Researcher: The target is a single-strand binding family protein from Mogibacterium: MNISSKQEARVFDVKKAENRKNTVSARISTYEGKTKDEKAKYSSWNAAFVGDAYDKATELENKDKIILTNAKVENNYDKEKEKLYLNVTIFDFELLGEDE

The starting minibinder is: NEEVLILAESFFQQIYDAFSGFSPKTRAKIEAAKEKEFAEFKRIVAANAGEPGDTPLYLAAFALFDELFDEAVRIVRENES

Structure prediction before any mutation:
């Protein structure tokens, strides 16, 4: 993920989080540019939409494209499962139209 | 379905790249796991040719990424202990 403005992402599996109030959870793919072989590069993240982004995120559907305008990236280690999660917390975003 | 194949390949390559700092034996096992998961994903895409919509394929790509990440961790624990 590039931390400059206008990071493009697509959202999937959008739903209200079970264990957090006022949170929408999703899986996102971030467009990372191209490899040296000119192939598109993507990264996979667990995402949470919070605060002002929560209200806007309730309208998101699978495959919607967004621009991340205010987000933080962190890892989260689940001790019970011994599993590391790659987490993005989204404070604000812009919705883009879907290409056909 | 070319776009979802590119996305899945990129996701799985991310795992291999993240674990590239280990021994050659460990890296070879992670690469083999990556190739196996991508081959499985291609079978899933082929099996769903002609189905309307491709959202289930994207969800499968995320699921297989999670599986590969966990497998890479297991490979490291087994070969670096």
């Amino acid at each position: 993920m590039n931390i400059s403005s206008k990071q493009e992402a697509r959202v999937f599996d959008v739903k209200k989080a079970e264990n957090r109030k006022n949170t929408v959870s999703a899986r996102i793919s971030t467009y990372e540019g191209k490899t040296k072989d000119e192939k598109a590069k993507y990264s996979s993240w667990n995402a949470a939409f919070v605060g002002d982004a929560y209200d806007k995120a309730t309208e998101l559907e699978n495959k919607d494209k967004i621009i991340l305008t205010n987000a933080k990236v962190e890892n989260n280690y689940d001790k019970e499962k011994e599993k590391l999660y790659l987490n993005v917390t989204i404070f604000d975003f812009e919705l883009l139209g879907e290409d056909e | 379905n070319e776009e979802v194949l590119i996305l899945a390949e990129s996701f799985f390559q991310q795992i291999y790249d993240a674990f590239s700092g280990f021994s050659p034996k460990t890296r070879a096992k992670i690469e083999a796991a990556k190739e196996k998961e991508f081959a499985e994903f291609k079978r899933i895409v082929a099996a769903n040719a002609g189905e309307p919509g491709d959202t289930p394929l994207y969800l499968a790509a995320f699921a297989l990424f999670d599986e590969l990440f966990d497998e890479a961790v297991r490979i490291v624990r087994e070969n670096e202990s």

Modeller: All structures and effects here are computed predictions, and none is confirmed by experiment.

Researcher: What does Phe62 to Leu do, in the binder's third helix?

Modeller: It is predicted to weaken binding greatly. Phe62 lies against the target's Phe12, Arg27, Ile28, Ser29 and Ser44, and with leucine the binder cannot be placed reliably. The smaller, branched side chain probably cannot cover these strands as a flat ring does.

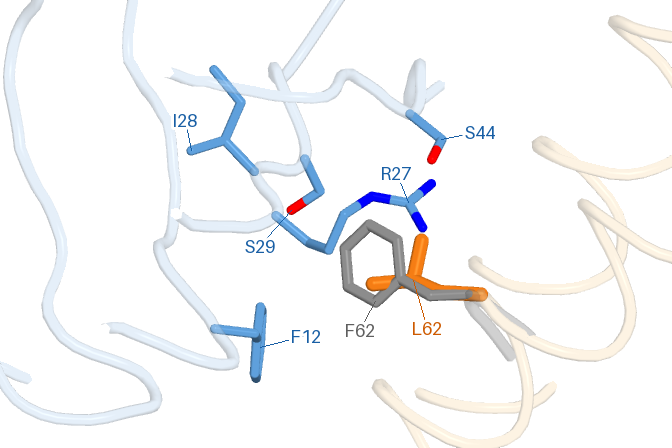
Phe62 to Leu, overlaid on the earlier pose, with the old side chain gray, the new one orange, and target residues including Phe12 and Arg27 blue. The close-ups each come from a single predicted structure, whose polar contacts are dashed; a bond that most other predictions lack is treated as absent in the text.

Researcher: And Phe62 to Tyr?

Modeller: That variant underperforms badly in silico. The binder again has no dependable position, although tyrosine adds only a hydroxyl. The site around the target's Phe12 may lack room or a partner for a polar group at the ring's tip. Phe62 stays.

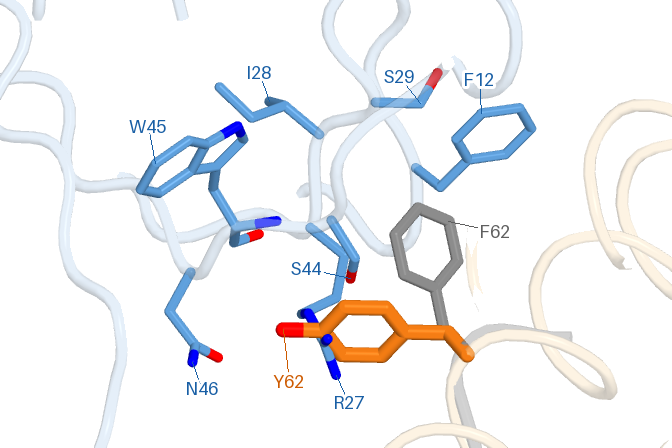
Phe62 to Tyr, overlaid on the earlier pose, near target Phe12, Arg27, Ile28 and Ser44.

Researcher: What about Gly53 to Asp, in the loop before the third helix?

Modeller: It is predicted to strengthen binding greatly and becomes the running best. Glycine has no lasting contact with the target, whereas aspartate forms a salt bridge with target Lys63. A second acid beside the binder's Asp54 plausibly suits that positive charge.

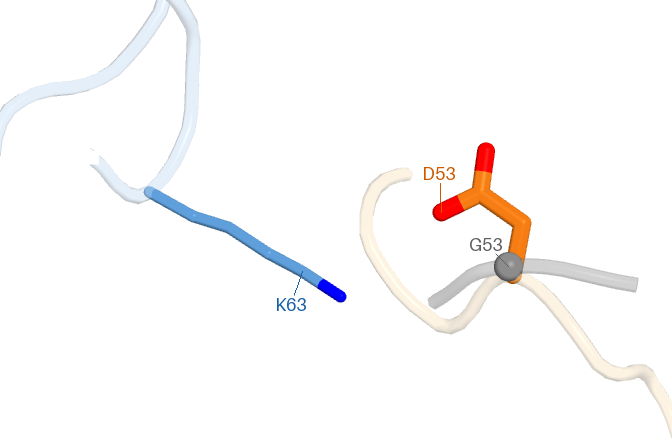
Gly53 to Asp, with target Lys63.

Researcher: With Asp53 in place, how does Asp70 to Trp fare in the third helix?

Modeller: By the model, it is far less likely to bind. Asp70 pairs with the charge of target Lys83, while tryptophan merely rests against that lysine. The bulky ring seems a poor exchange for a salt bridge, and it is dropped.

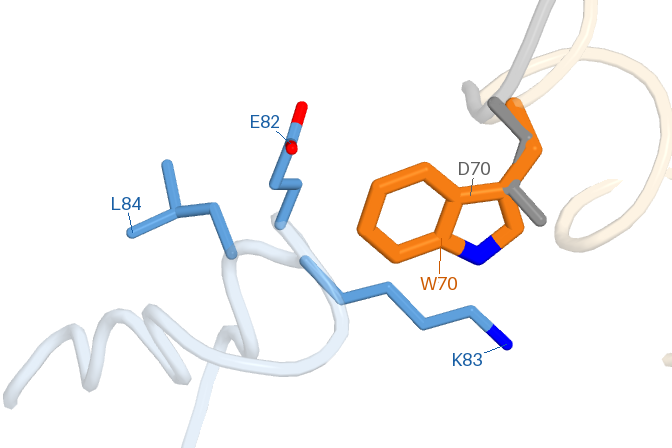
Asp70 to Trp, with target Glu82, Lys83 and Leu84.

Researcher: In the first helix, what follows from Ser10 to Lys together with Phe11 to Tyr?

Modeller: The pair is predicted to destabilize the complex severely. In the running best, Ser10 hydrogen bonds to the backbone of target Tyr42, and Phe11 covers target Ser29, Tyr42, Ser43 and Ser44. The variant has no trustworthy placement. Larger side chains may crowd this close approach, but neither mutation can be blamed alone.

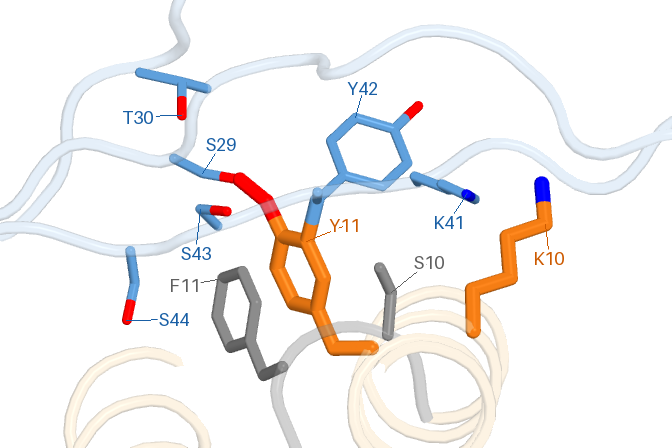
Ser10 to Lys and Phe11 to Tyr, near target Ser29, Lys41, Tyr42 and Ser44.

Researcher: What happens in the loop with Asp54 to Glu?

Modeller: It underperforms the running best in silico. Asp54 makes a salt bridge with target Lys63, which glutamate only grazes. The charge is unchanged, so the extra methylene probably puts the carboxylate out of position.

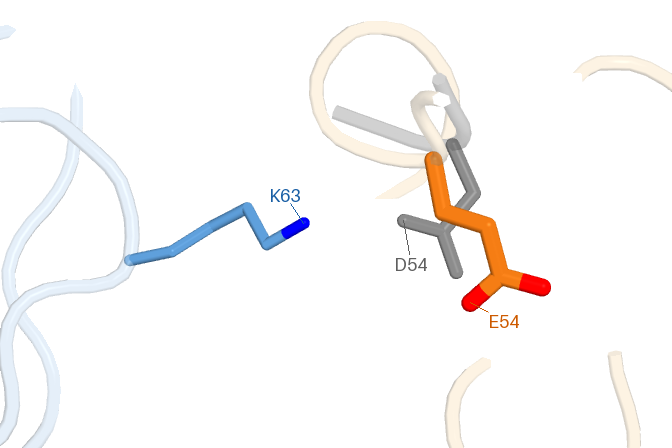
Asp54 to Glu, with target Lys63.

Researcher: How about Tyr58 to Val plus Phe62 to Glu, both in the third helix?

Modeller: Predicted binding is much weaker, so neither is kept. Tyr58 lies against target Phe12 and Lys63, and Phe62 shares that Phe12 from one helical turn away. Without these rings, the model finds no convincing arrangement. Lost aromatic packing is a likely cause, though each mutation's share is unknown.

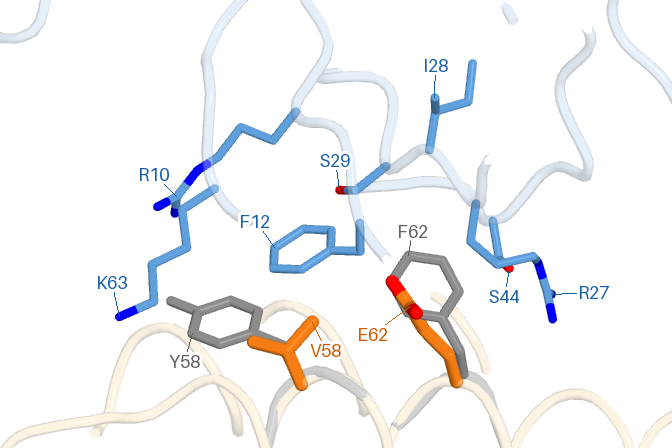
Tyr58 to Val and Phe62 to Glu, overlaid on the earlier pose, near target Arg10, Phe12, Arg27 and Lys63.

Researcher: And Glu37 to Lys in the second helix, with Phe69 to Leu in the third?

Modeller: This variant outperforms the running best in silico by a wide margin, and both mutations carry forward. Phe69 touches target Leu84, while leucine reaches both Leu84 and Leu86, and the binder's Phe65 also gains contact with Leu86. Position 37 makes no consistent target contact before or after. A snugger hydrophobic fit is plausible, but the charge reversal could contribute indirectly.

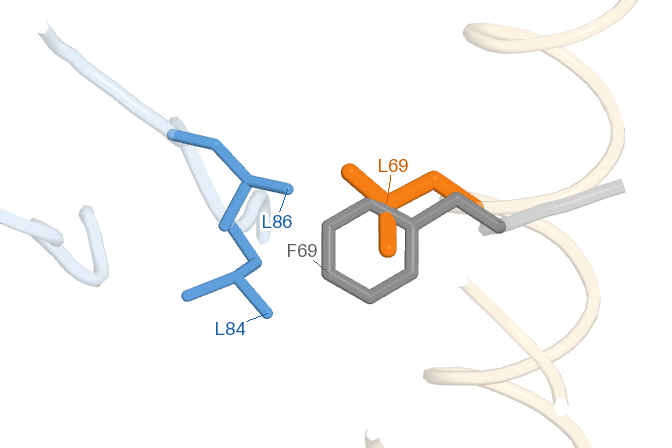
Phe69 to Leu, with target Leu84 and Leu86.

Researcher: What does Arg77 to Ile do, near the end of the third helix?

Modeller: Predicted binding is about the same, and the running best keeps arginine. Isoleucine still lies against target Glu82 but cannot make arginine's salt bridge with it. That suggests this charge pair adds little.

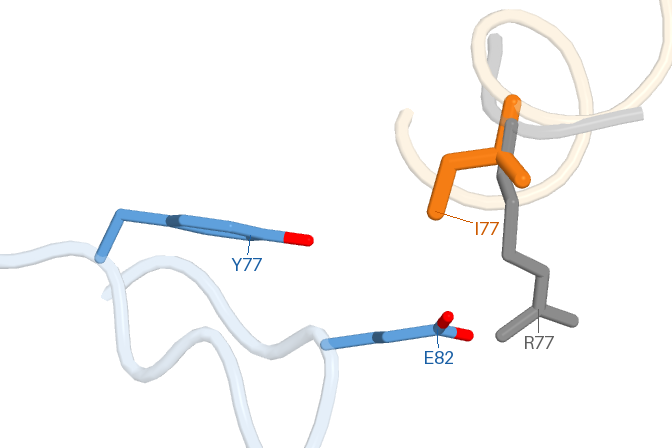
Binder Arg77 to Ile, with target Tyr77 and Glu82.

Researcher: What about Gln14 to Met in the first helix, with Thr55 to Asp in the third?

Modeller: Together they are predicted to weaken binding. Gln14 sits against target Ser43 and hydrogen bonds to the Ser44 backbone, while methionine only brushes Tyr42 and Ser43. Asp55 replaces threonine's packing against target Asn62 with a hydrogen bond and adds a salt bridge to Lys63. The binder's Leu59 also shifts from target Phe12 to Asp13. The losses may outweigh the new polar contacts, though the mutations are not separated.

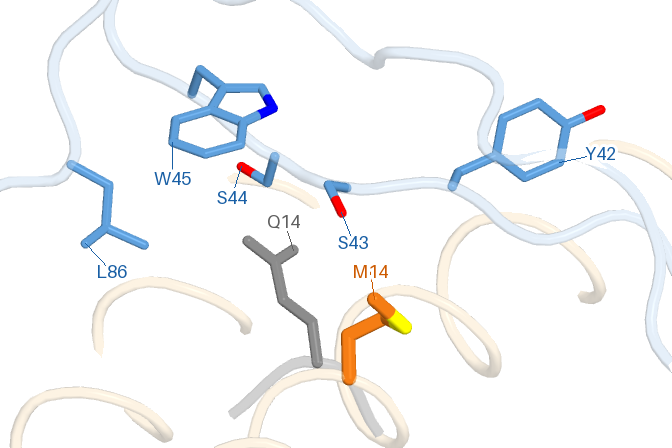
Gln14 to Met, near target Tyr42, Ser43 and Ser44.

Researcher: How does Leu7 to Met fare in the first helix?

Modeller: It is predicted to stabilize the complex and joins the running best. Both side chains rest on target Tyr42, and the binder's neighbouring Ile6 now also reaches target Lys39. Flexible, unbranched methionine may let the helix settle more comfortably against the ring.

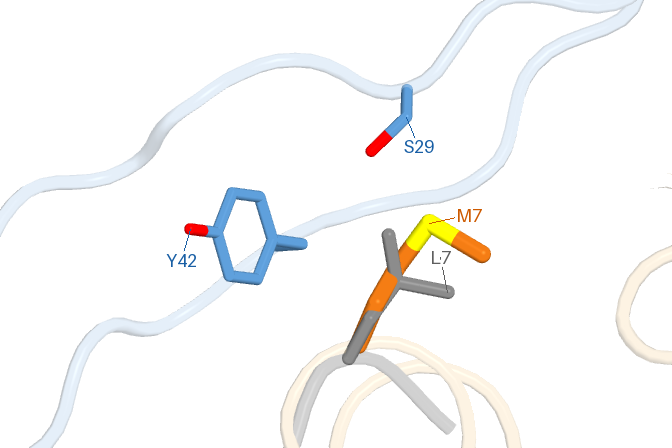
Leu7 to Met, with target Ser29 and Tyr42.

Researcher: In the same helix, what comes of Glu3 to Asp with Ile6 to Tyr?

Modeller: The model rates this variant less likely to bind. The shorter Asp3 loses the salt bridge to target Arg10. Ile6 touches target Lys39, Ala40 and Tyr42, but tyrosine keeps only Lys39, and the binder's Glu9 loses its bridge to that lysine. Binder Leu69 picks up target Leu86, apparently too little to offset a poorer fit along the first helix.

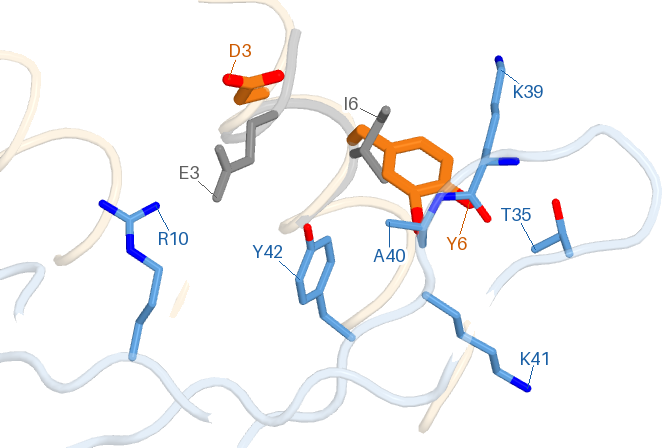
Glu3 to Asp and Ile6 to Tyr, near target Arg10, Lys39, Ala40 and Tyr42.

Researcher: And Gln14 to Tyr on its own?

Modeller: It underperforms in silico, so glutamine stays. The hydrogen bond to the backbone of target Ser44 disappears, and tyrosine only skims Ser43 and Leu86. Binder Ile6 loses target Tyr42, while binder Leu69 gains Leu86. Methionine at position 14 gives up the same hydrogen bond, which suggests that glutamine's amide matters.

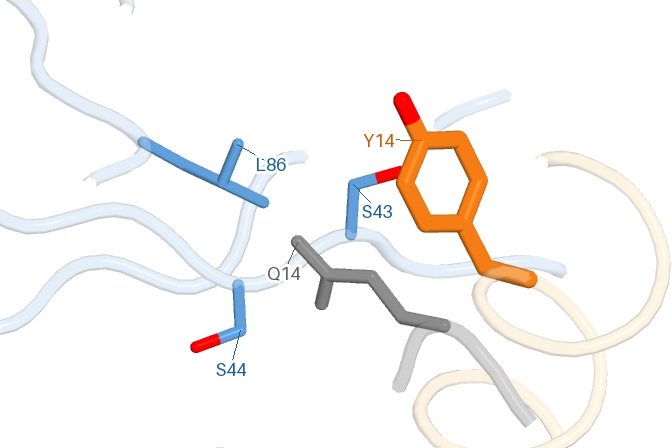
Gln14 to Tyr, with target Ser43, Ser44 and Leu86.

Researcher: What if Glu3 to Asp comes with Phe65 to Gln in the third helix?

Modeller: The variant is roughly level with the running best in silico and is not adopted. Asp3 again loses target Arg10. Gln65 trades the ring's packing against target Ser44 and Leu86 for a hydrogen bond to Ser44, which binder Gln14 now also leans on. Both positions seem tolerant, unless their effects cancel.

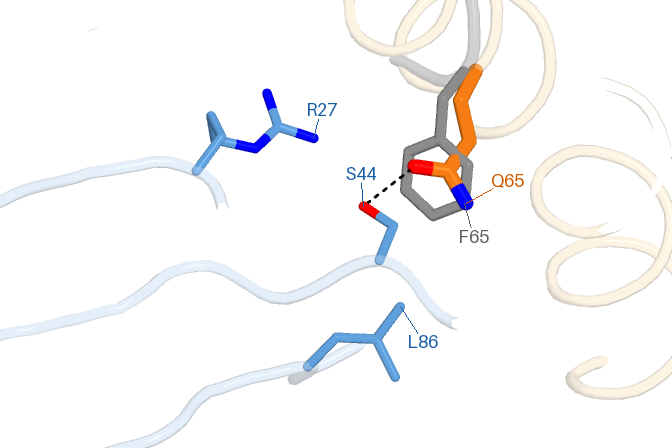
Phe65 to Gln, with target Arg27, Ser44 and Leu86.

Researcher: How about Ile6 to Thr with Glu9 to Asp, in the first helix?

Modeller: Predicted stability hardly changes, and the running best stands. Threonine keeps target Ala40 and Tyr42 but lets go of Lys39, and the shorter Asp9 loses the salt bridge to that lysine. The Lys39 contacts thus look dispensable, with threonine's branched shape perhaps standing in for isoleucine.

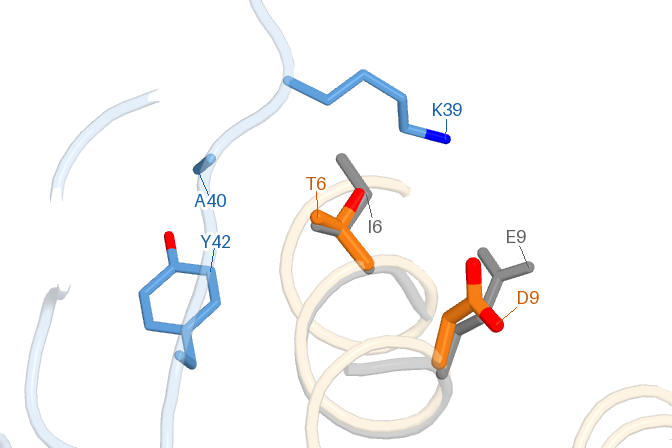
Ile6 to Thr and Glu9 to Asp, with target Lys39, Ala40 and Tyr42.

Researcher: And Glu3 to Gln with Ile6 to Trp?

Modeller: That pair is predicted to destabilize the complex. Gln3 exchanges the salt bridge with target Arg10 for a hydrogen bond to Tyr42. Trp6 keeps target Lys39 but loses Ala40 and Tyr42, and binder Glu9 loses its bridge to Lys39. This echoes tyrosine at position 6, so large rings probably fit poorly there, although both variants also alter position 3.

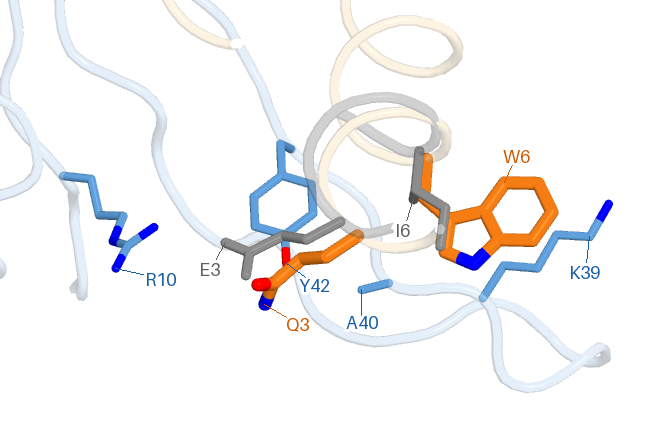
Glu3 to Gln and Ile6 to Trp, with target Arg10, Lys39, Ala40 and Tyr42.

Researcher: What does Val73 to Asp do in the third helix?

Modeller: It makes the design less likely to bind, by the model. Valine just grazes target Glu82, and aspartate has only faint contact with Glu82, Lys83 and Leu84. Binder Arg77 gains a hydrogen bond to the Glu82 backbone, so the contacts do not readily explain the decline. Repulsion from Glu82 or aspartate's low helix propensity could be responsible.

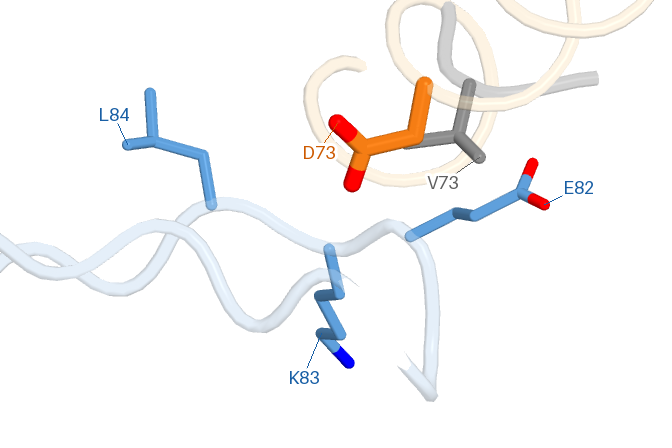
Val73 to Asp, with target Glu82, Lys83 and Leu84.

Researcher: What about Phe65 to His?

Modeller: It performs about equally in silico and is not carried forward. Histidine stays against target Ser44 but loses Leu86, while the binder's Phe19 and Val73 gain contact with target Leu84 and Glu82, respectively. As with glutamine, a polar side chain appears acceptable here.

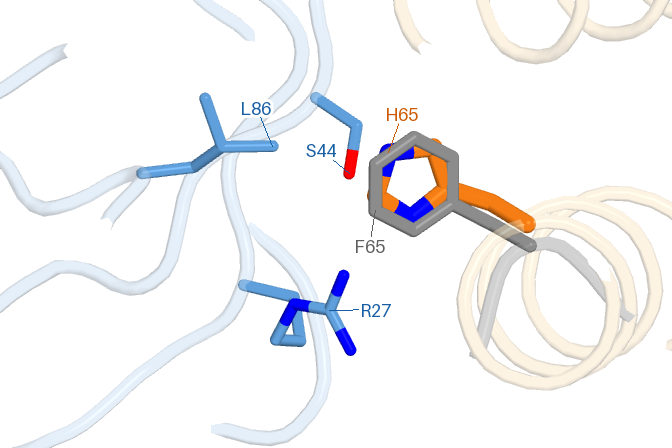
Phe65 to His, with target Arg27, Ser44 and Leu86.

Researcher: And Phe62 to Glu by itself?

Modeller: It is predicted to weaken binding. Glutamate forms a salt bridge with target Arg27 and a hydrogen bond to Ser44, but gives up the ring's contacts with Phe12 and Ile28. Binder Ile6 loses target Tyr42, while binder Phe19 and Val73 again meet Leu84 and Glu82. The polar bonds apparently cannot replace a well-fitted phenyl ring.

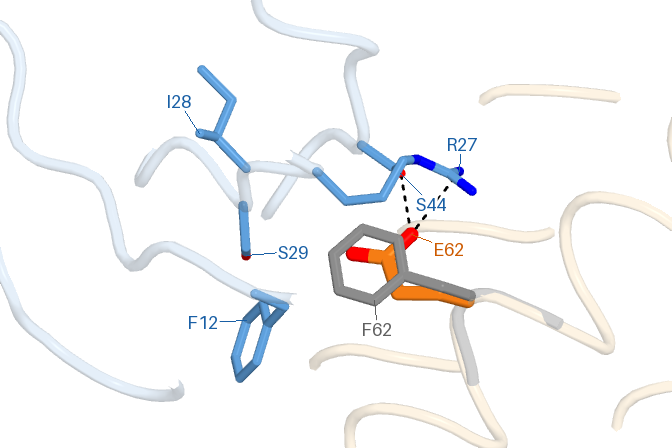
Phe62 to Glu, near target Phe12, Arg27, Ile28 and Ser44.

Researcher: Which design is best overall?

Modeller: The one carrying Leu7 to Met, Glu37 to Lys, Gly53 to Asp and Phe69 to Leu. It far outperforms the start in silico, and its interface is predicted with confidence. Its sequence is: NEEVLIMAESFFQQIYDAFSGFSPKTRAKIEAAKEKKFAEFKRIVAANAGEPDDTPLYLAAFALFDELLDEAVRIVRENES

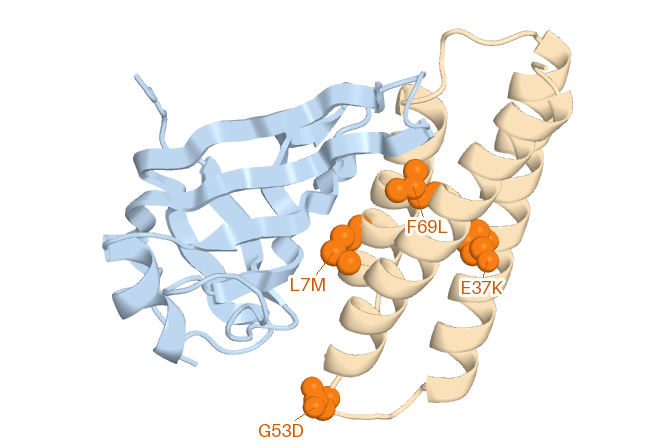
The final complex, with the target pale blue, the binder pale orange and the side chains that differ from the start as orange spheres.

Researcher: What does this target want from a binder?

Modeller: The predictions favor aromatic and hydrophobic side chains laid across its strands. The clearest case is binder Phe62 against target Phe12, Arg27 and Ile28, where leucine, tyrosine and glutamate all fall short. Methionine is preferred to leucine at position 7, against target Tyr42. Binder Phe11 on Tyr42, Tyr58 on Phe12 and Leu69 on Leu84 also appear favored, though that evidence comes from paired mutations.

Around these, the predictions favor hydrogen bonds to the target's backbone from Gln14 and probably a small Ser10. They also favor aspartates at 53 and 54 near target Lys63, although only Asp54 holds that salt bridge in the final model. Positions 65 and 77 look tolerant, as perhaps do 3 and 9. The changes to avoid are large rings at 14, 70 and probably 6, a longer acid at 54, aspartate at 73, and giving up the phenyl ring at 62 for polar contacts.